# Shaping a minibinder against a RidA family protein

A loop glutamine offers its polar amide beside an otherwise largely hydrophobic strand and helix on the target, a RidA family protein from Betaproteobacteria. The binder facing this site is a 76-residue minibinder.

Target sequence: MGVVAPGSRLVFVAGQGGETEDGRLPPDFSGQARQALANLCVALAAAGAEPADVVKLTVLIVDHDETRLRVLGEALDRVWGAAMKPTCTLIPVPRLALDGMLFEVEALAALPA

Starting binder sequence: GVEIVLLVWFGGKPVFVFRLSPERAREVLERLREIAKDPKKLLEFPRKNATEQLNEPPPPENMPPDIRVDIITIVD

Modelled complex:
Amino acid sequence: MGVVAPGSRLVFVAGQGGETEDGRLPPDFSGQARQALANLCVALAAAGAEPADVVKLTVLIVDHDETRLRVLGEALDRVWGAAMKPTCTLIPVPRLALDGMLFEVEALAALPA
Amino acid sequence: GVEIVLLVWFGGKPVFVFRLSPERAREVLERLREIAKDPKKLLEFPRKNATEQLNEPPPPENMPPDIRVDIITIVD
């Protein structure tokens, strides 16, 4: 469970898909998950936050199954490493905003006052 | 208080970061909508007002079909 200290600045980060620098989505789920988390790290940095500041993740997955659950776990491990991962809710969805989009992640982070 | 961070992406590349009041953020969003319709207006865009520029924007003739803007809300 994520606990936020009184006086913290709450950072609500828009959901991130797996778009690469050319604007396209990797065709595979694993590629999209890795890229979406990389894009999330860019968005966190823009707000002055780091992965360690994240207290909650929400992940939206098209065509979810237990293979994709394991892929998500691996992608999160690449970002958080040995550190404790944030509290995470995974929501299987029929589709996301764009055709071919398989993965979206949003984050809530807390920064000191 | 509420602060808005706008992270502006051109063709999947993060380019501009603005740290703004909600009113100023609405103004910047409207300007970006105008640029999406007429990319030459990027030349009039006040780049110096960005809190940070992460990459060079594409020239107007190579503007991608979508300019993506992520809204990050900071509440303190």

All structures and binding changes here come from a computational model that judges predicted interfaces, and none is measured.

The binder's fourth strand pairs with the target strand running from Arg9 to Val13 and also reaches that glutamine, Gln16. Its first and second strands lie against the target helix bearing Asn39, Val42, Ala43, Ala46 and Ala47. Each step makes substitutions in the working design, the best binder so far, and is compared with it.

## The face against the target helix

Would Trp9Tyr/Thr73Phe tighten or loosen the grip on the target? Loosen it, the model predicts. In the working design, binder Trp9 on the first strand rests against target Asn39 and Val42, while binder Thr73 on the fourth strand shares a backbone hydrogen bond with target Phe12. Tyrosine may cover less of the helix than tryptophan, and phenylalanine may crowd the strand pairing. The variant cannot be placed reliably, so both ideas remain inferences.

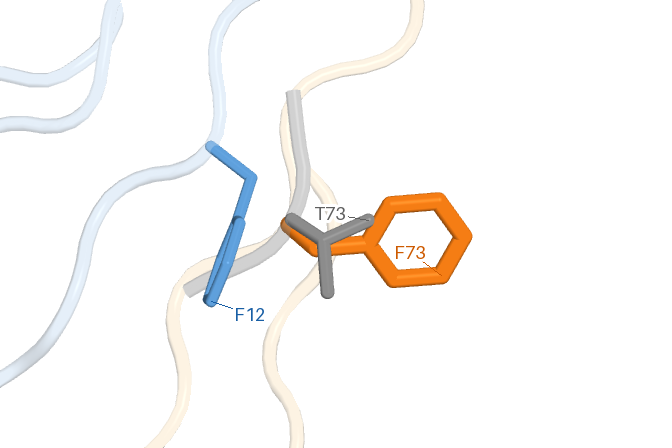
Binder Thr73Phe beside target Phe12, with the old side chain in gray, the new one in orange and the target in blue. In every panel, a dashed line is a polar contact in that particular model; the text follows the consensus of the predictions, so the two can differ.

Does Val5Ala/Leu7Thr improve, impair or maintain binding? It likely impairs predicted binding, and severely. Both positions lie on the binder's first strand, where Val5 meets target Ala46 and Leu7 covers target Val42, Ala43 and Ala46. Alanines project very little, so the binder probably has to supply the hydrophobic bulk here. Both replacements are shorter, and threonine adds a hydroxyl to a nonpolar patch, which may explain why no dependable pose emerges.

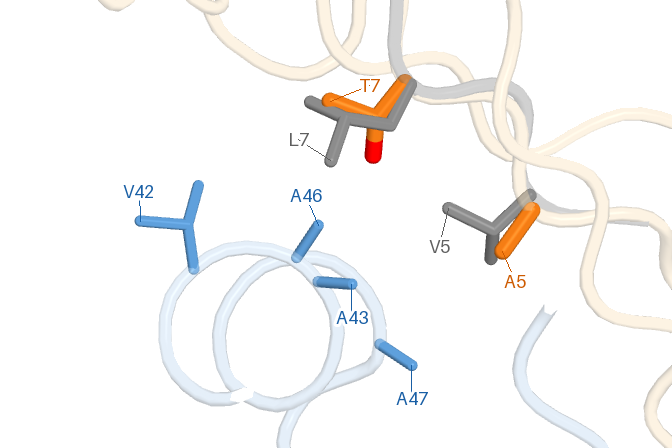
Binder Val5Ala/Leu7Thr, laid onto the earlier pose, with target Val42, Ala43, Ala46 and Ala47.

## Behind the contact surface

If Leu32Ile/Lys37Gly were made, would you expect a stronger or weaker binder? Stronger, by prediction. Binder position 32 sits in the first helix and position 37 in a loop, and neither holds a steady contact with the target before or after. Isoleucine might adjust internal packing and glycine might ease a turn, but the contacts do not explain the gain. Both substitutions enter the working design.

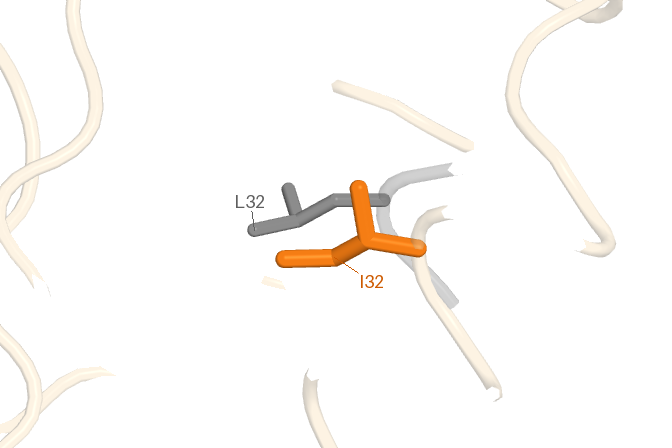
Binder Leu32Ile, with no target residue near enough to draw.

Does Arg47Lys/Gln53Met compromise binding relative to the working design? No, it is a computed improvement. Binder position 47, in the second helix, and position 53, in the third strand, have no lasting target contact in either version. Elsewhere, binder Gly12 gains a backbone hydrogen bond with target Thr20. That suggests an indirect shift in how the binder sits, which cannot be assigned to either substitution alone. Both are carried forward.

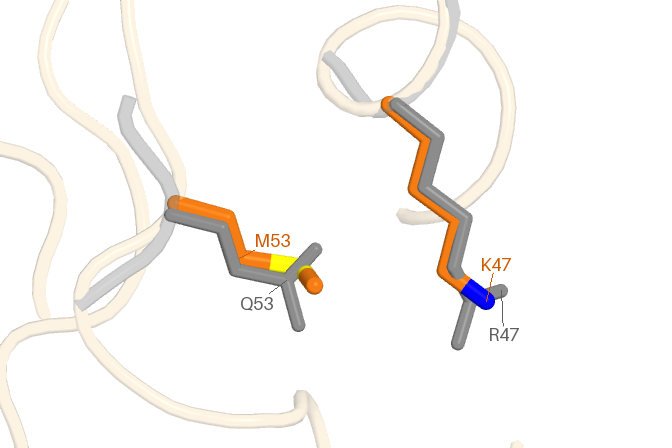
Binder Arg47Lys/Gln53Met, with no target residue within drawing distance.

## The binder's sheet and its adjoining loops

How would you rate Gly11His/Ile72Phe: helps, hurts or neutral? It hurts badly in the model. Binder Gly11, in the loop between the first two strands, grazes target Thr20, Glu21 and Gly23. Binder Ile72 fits between the target's strand and helix, against Val13 and Ala43. The variant has no trustworthy placement. A rigid phenyl ring may be too large for that groove, or histidine may disturb a loop that relies on glycine's flexibility.

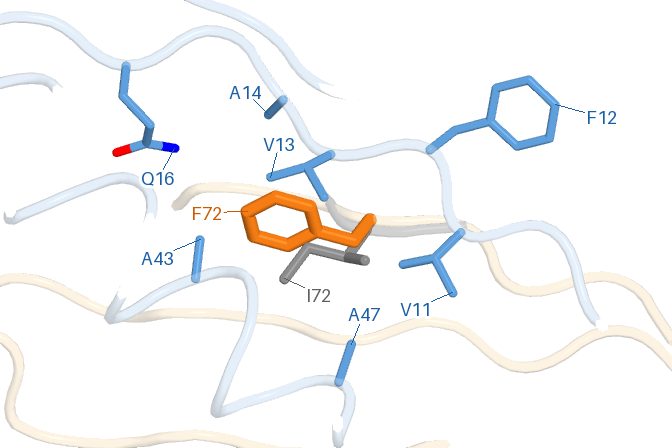
Binder Ile72Phe, overlaid on the earlier pose, among target residues including Val11, Val13, Ala43 and Ala47.

Would Lys13Arg/Ile74Phe tighten or loosen the hold on the target? Loosen it greatly, according to the prediction. Binder Lys13, on the second strand, lies against target Glu21, and binder Ile74 nestles against target Val11 and Ala47. Arginine preserves the positive charge, so the ring at position 74 is the more natural suspect, perhaps prying the paired strands apart. With two substitutions and an uncertain pose, that remains a suspicion.

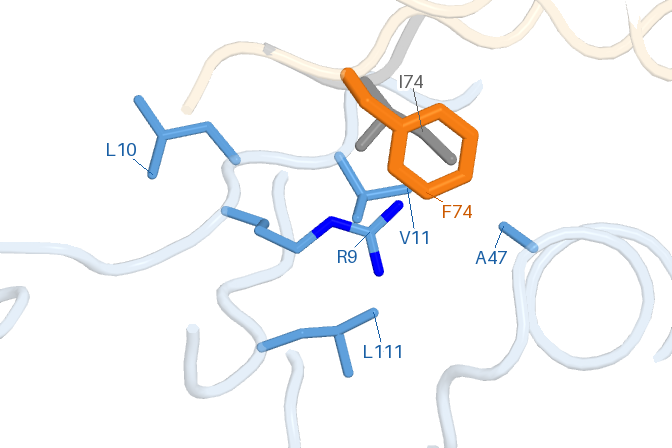
Binder Ile74Phe with target Arg9, Leu10, Val11, Ala47 and Leu111.

Would you estimate that Leu7Val/Trp9Arg improves, impairs or maintains binding? It impairs modelled binding by a wide margin. Where binder Leu7 covers target Val42, Ala43 and Ala46, valine only brushes Ala46. Binder Arg9 gives up the tryptophan's packing on target Asn39 and Val42 for glancing contacts with Gln16, Glu19 and Asn39.

Binder Lys13 gains a backbone hydrogen bond with target Glu21, but binder Asp70 loses its contacts with target Ala14 and Gln16. The likely problem is that hydrophobic cover is stripped from two neighboring positions while the arginine finds no firm partner in this setting.

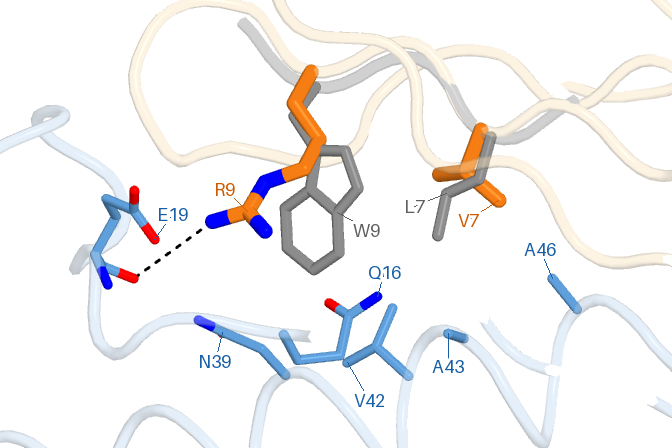
Binder Leu7Val/Trp9Arg with target Gln16, Glu19, Asn39, Val42, Ala43 and Ala46.

If Trp9Thr/Gly12His were made, would you call the result a stronger or weaker binder? Much weaker, as computed. Threonine is probably too short to replace binder Trp9 against target Asn39 and Val42. Binder Gly12 forms backbone hydrogen bonds with target Thr20 and Glu21, possibly using a conformation that histidine adopts less easily. The model settles on no clear arrangement, and either substitution could be responsible.

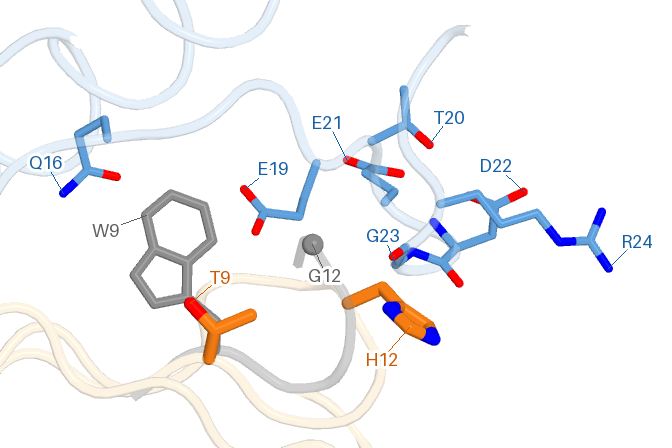
Binder Trp9Thr/Gly12His, placed on the earlier pose, with target Gln16 and the stretch from Glu19 to Arg24.

Does Asp66Gln/Thr73Val compromise binding relative to the working design? Yes, it is predicted to. Binder Val73 keeps the backbone hydrogen bond with target Phe12 and adds packing against that residue, as suits a nonpolar side chain. In a binder loop, Gln66 loses the faint contact that Asp66 makes with target Gly23. These changes hardly account for the decline, but they show that an added hydrophobic contact does not guarantee a better design.

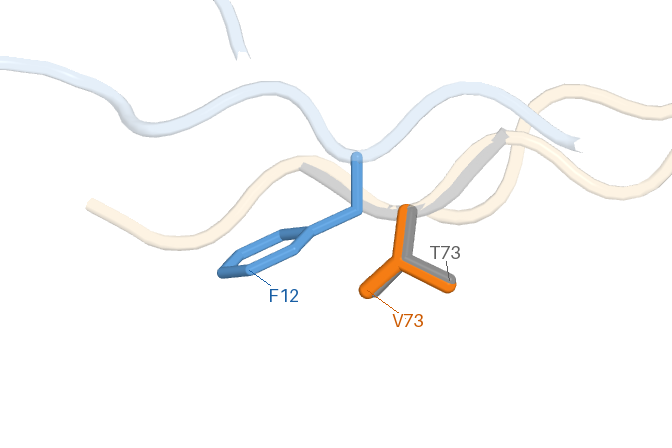
Binder Thr73Val next to target Phe12.

Does Gly12Lys/Val75Glu help, hurt or make no difference? It hurts predicted binding sharply. Binder Val75 pairs its backbone with target Leu10 and leans on target Phe12. Glutamate would put a charge against that aromatic ring, and it favors strands less than valine does. Lysine may also strain the binder loop where Gly12 bonds to target Thr20 and Glu21. No reliable pose is available to test either explanation.

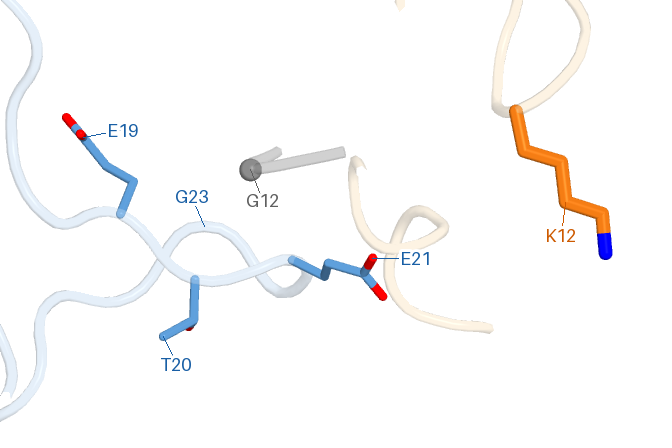
Binder Gly12Lys, superimposed on the earlier pose, with target Glu19, Thr20, Glu21 and Gly23.

## Along the paired strands and their borders

Would Asp66Gln/Ile74Tyr tighten or loosen the grip? Loosen it a great deal, the model suggests. The working design's light touch between binder Asp66 and target Gly23 is at stake again, along with the packing of binder Ile74 on target Val11 and Ala47. As with phenylalanine at position 74, the pose becomes uncertain, which fits a space better suited to an aliphatic side chain. However, Asp66Gln also appears in an earlier losing variant and may share the blame.

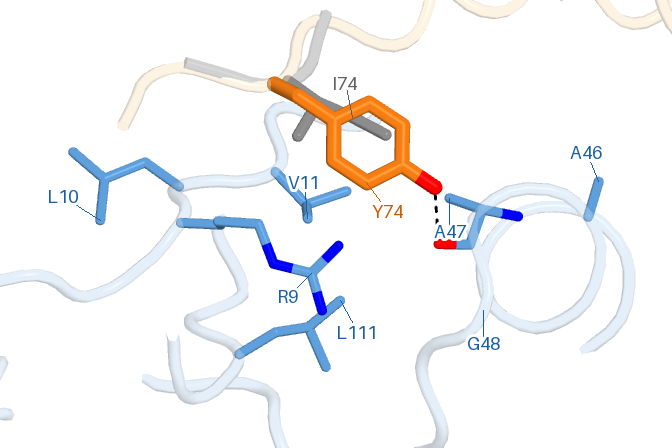
Binder Ile74Tyr among target residues including Arg9, Val11, Ala47 and Leu111.

Is Gly12Lys/Ile71Tyr likely to improve, impair or maintain binding? The prediction is a large impairment. Both original binder residues work through backbone hydrogen bonds, Gly12 with target Thr20 and Glu21, and Ile71 with target Ala14. The replacements could in principle make the same bonds, yet the variant cannot be positioned with confidence. Their larger side chains may upset the local shape that lines those bonds up.

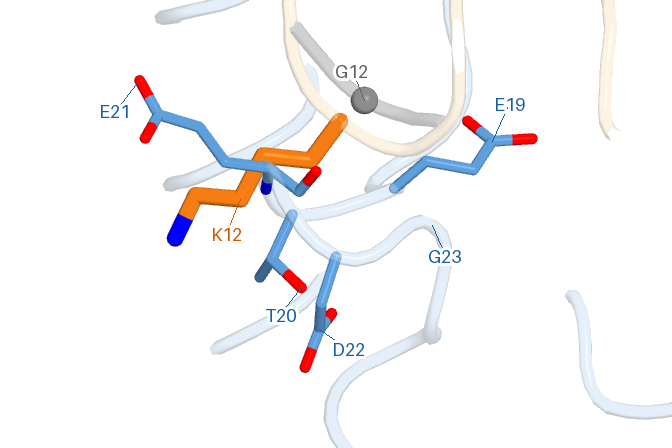
Binder Gly12Lys, laid over the earlier pose, facing the target loop from Glu19 to Gly23.

With Val17Met/Asp70His, would the binder be stronger or weaker? Far weaker, in the computed comparison. Binder Val17, on the second strand, only skims target Ala46, whereas binder Asp70 sits against target Ala14 and hydrogen-bonds to Gln16. Histidine can form hydrogen bonds too, but its ring may not fit there, and the longer methionine may crowd the target helix. The variant's own contacts remain unresolved.

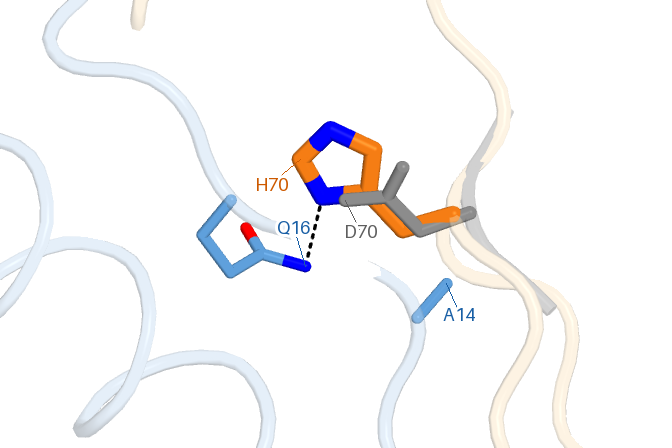
Binder Asp70His with target Ala14 and Gln16.

Does Arg19Tyr/Asp70Trp/Val75Tyr compromise binding? Yes, heavily, by the model's account. Binder Arg19 donates a hydrogen bond to the backbone of target Ala46, binder Asp70 engages target Ala14 and Gln16, and binder Val75 meets target Leu10 and Phe12. Bulky aromatics at all these sites plausibly keep the sheet from seating. No convincing pose results, and the separate effects cannot be untangled.

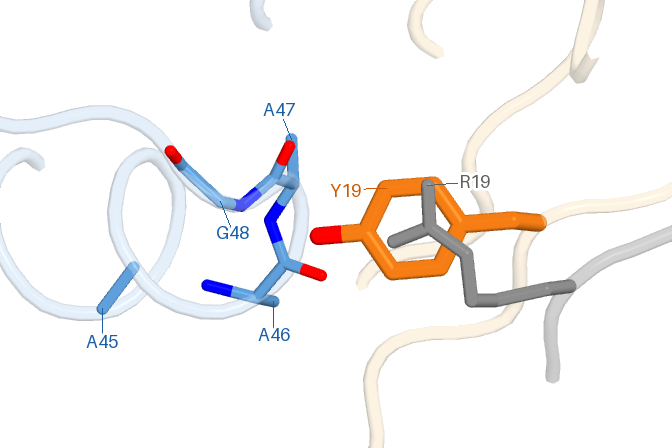
Binder Arg19Tyr, set on the earlier pose, with target Ala45, Ala46, Ala47 and Gly48.

Would you rate Met53Pro/Asp66Thr as helpful, harmful or neutral? Harmful to predicted binding. Binder Thr66 loses the aspartate's marginal contact with target Gly23, and binder position 53 has no steady target contact either way. The interface therefore explains little. Proline lacks a backbone amide hydrogen and often disrupts sheets, so it may unsettle the binder's third strand.

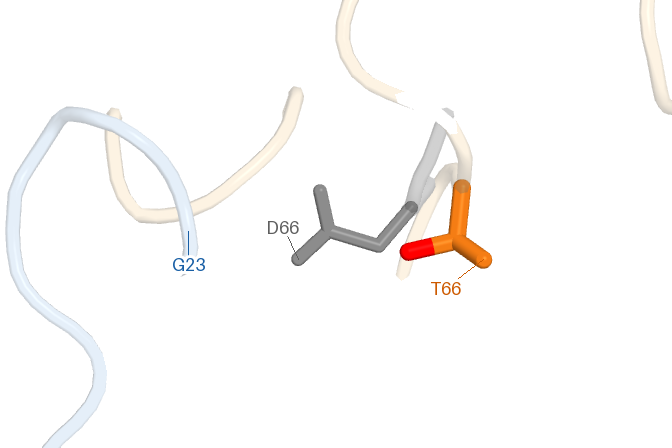
Binder Asp66Thr near target Gly23.

Would Trp9Arg/Asp70Thr/Ile71Val tighten or loosen the grip on the target? Tighten it, the model predicts, and all three substitutions are kept. Binder Arg9 trades the tryptophan's packing for hydrogen bonds to target Gln16 and the backbone of target Asn39. Binder Thr70 retains the bond to Gln16, though not the packing on target Ala14, and binder Val71 preserves the backbone bond with Ala14.

Nearby, binder Lys13 gains a backbone hydrogen bond with target Glu21 and binder Ile72 reaches target Ala47, while binder Gly12 lets go of target Thr20. The same arginine fares badly alongside Leu7Val, so context matters. Keeping Leu7 may hold the sheet against the helix, and replacing Asp70 may free the arginine to face the target, but no variant isolates these effects.

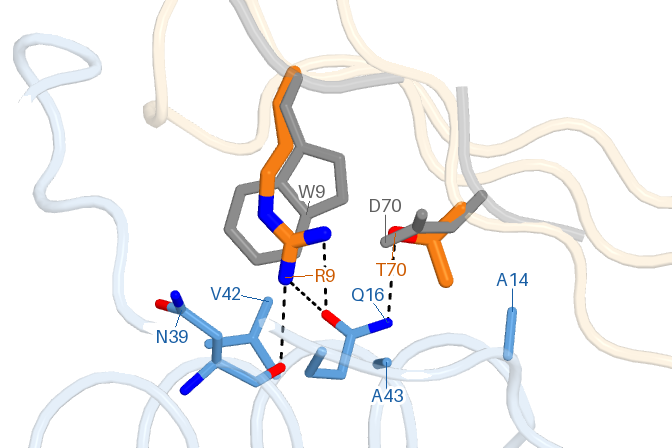
Binder Trp9Arg/Asp70Thr with target Ala14, Gln16, Asn39, Val42 and Ala43.

## The interface as a whole

This working design is the best overall, carrying Trp9Arg/Leu32Ile/Lys37Gly/Arg47Lys/Gln53Met/Asp70Thr/Ile71Val. Its predicted binding is far better than that of the starting design, and its interface is modelled with confidence.

Final binder sequence: GVEIVLLVRFGGKPVFVFRLSPERAREVLERIREIAGDPKKLLEFPKKNATEMLNEPPPPENMPPDIRVTVITIVD

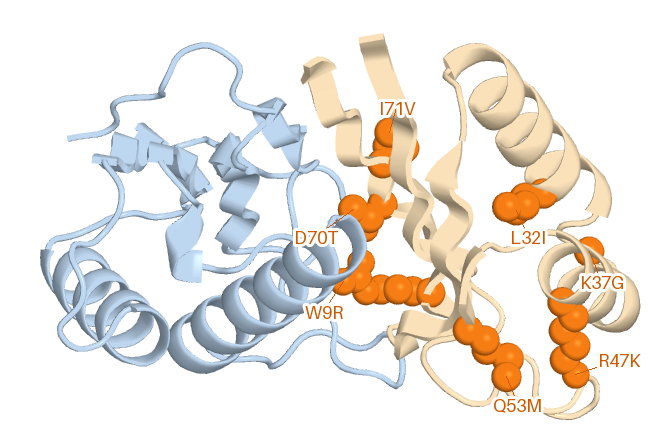
The whole final complex, with the target in pale blue, the binder in pale orange and the side chains that differ from the start as orange spheres.

The predictions favor a binder strand whose positions 71, 73 and 75 pair through the backbone with target Ala14, Phe12 and Leu10. Branched aliphatic side chains supply much of the packing: binder Ile72 between strand and helix, Ile74 against target Arg9 and Val11, Val75 against target Phe12, and Val5 and Leu7 over the target helix.

Around that core, they favor well-placed polar groups. Target Gln16 is met by a small hydrogen-bonding residue at binder position 70 and by arginine at position 9, which succeeds in the company of Leu7, Thr70 and Val71. Binder Arg19 bonds to the backbone of target Ala46, binder Arg68 forms a salt bridge with target Glu19, and binder Gly12 and Lys13 hold the backbone of target Glu21.

Because the substitutions come in groups, the warnings are inferences. The predictions favor designs that avoid aromatic rings along binder positions 70 to 75, shorter side chains at 5 and 7, a charge at 75, proline in the third strand, and bulky replacements for the loop glycines at 11 and 12.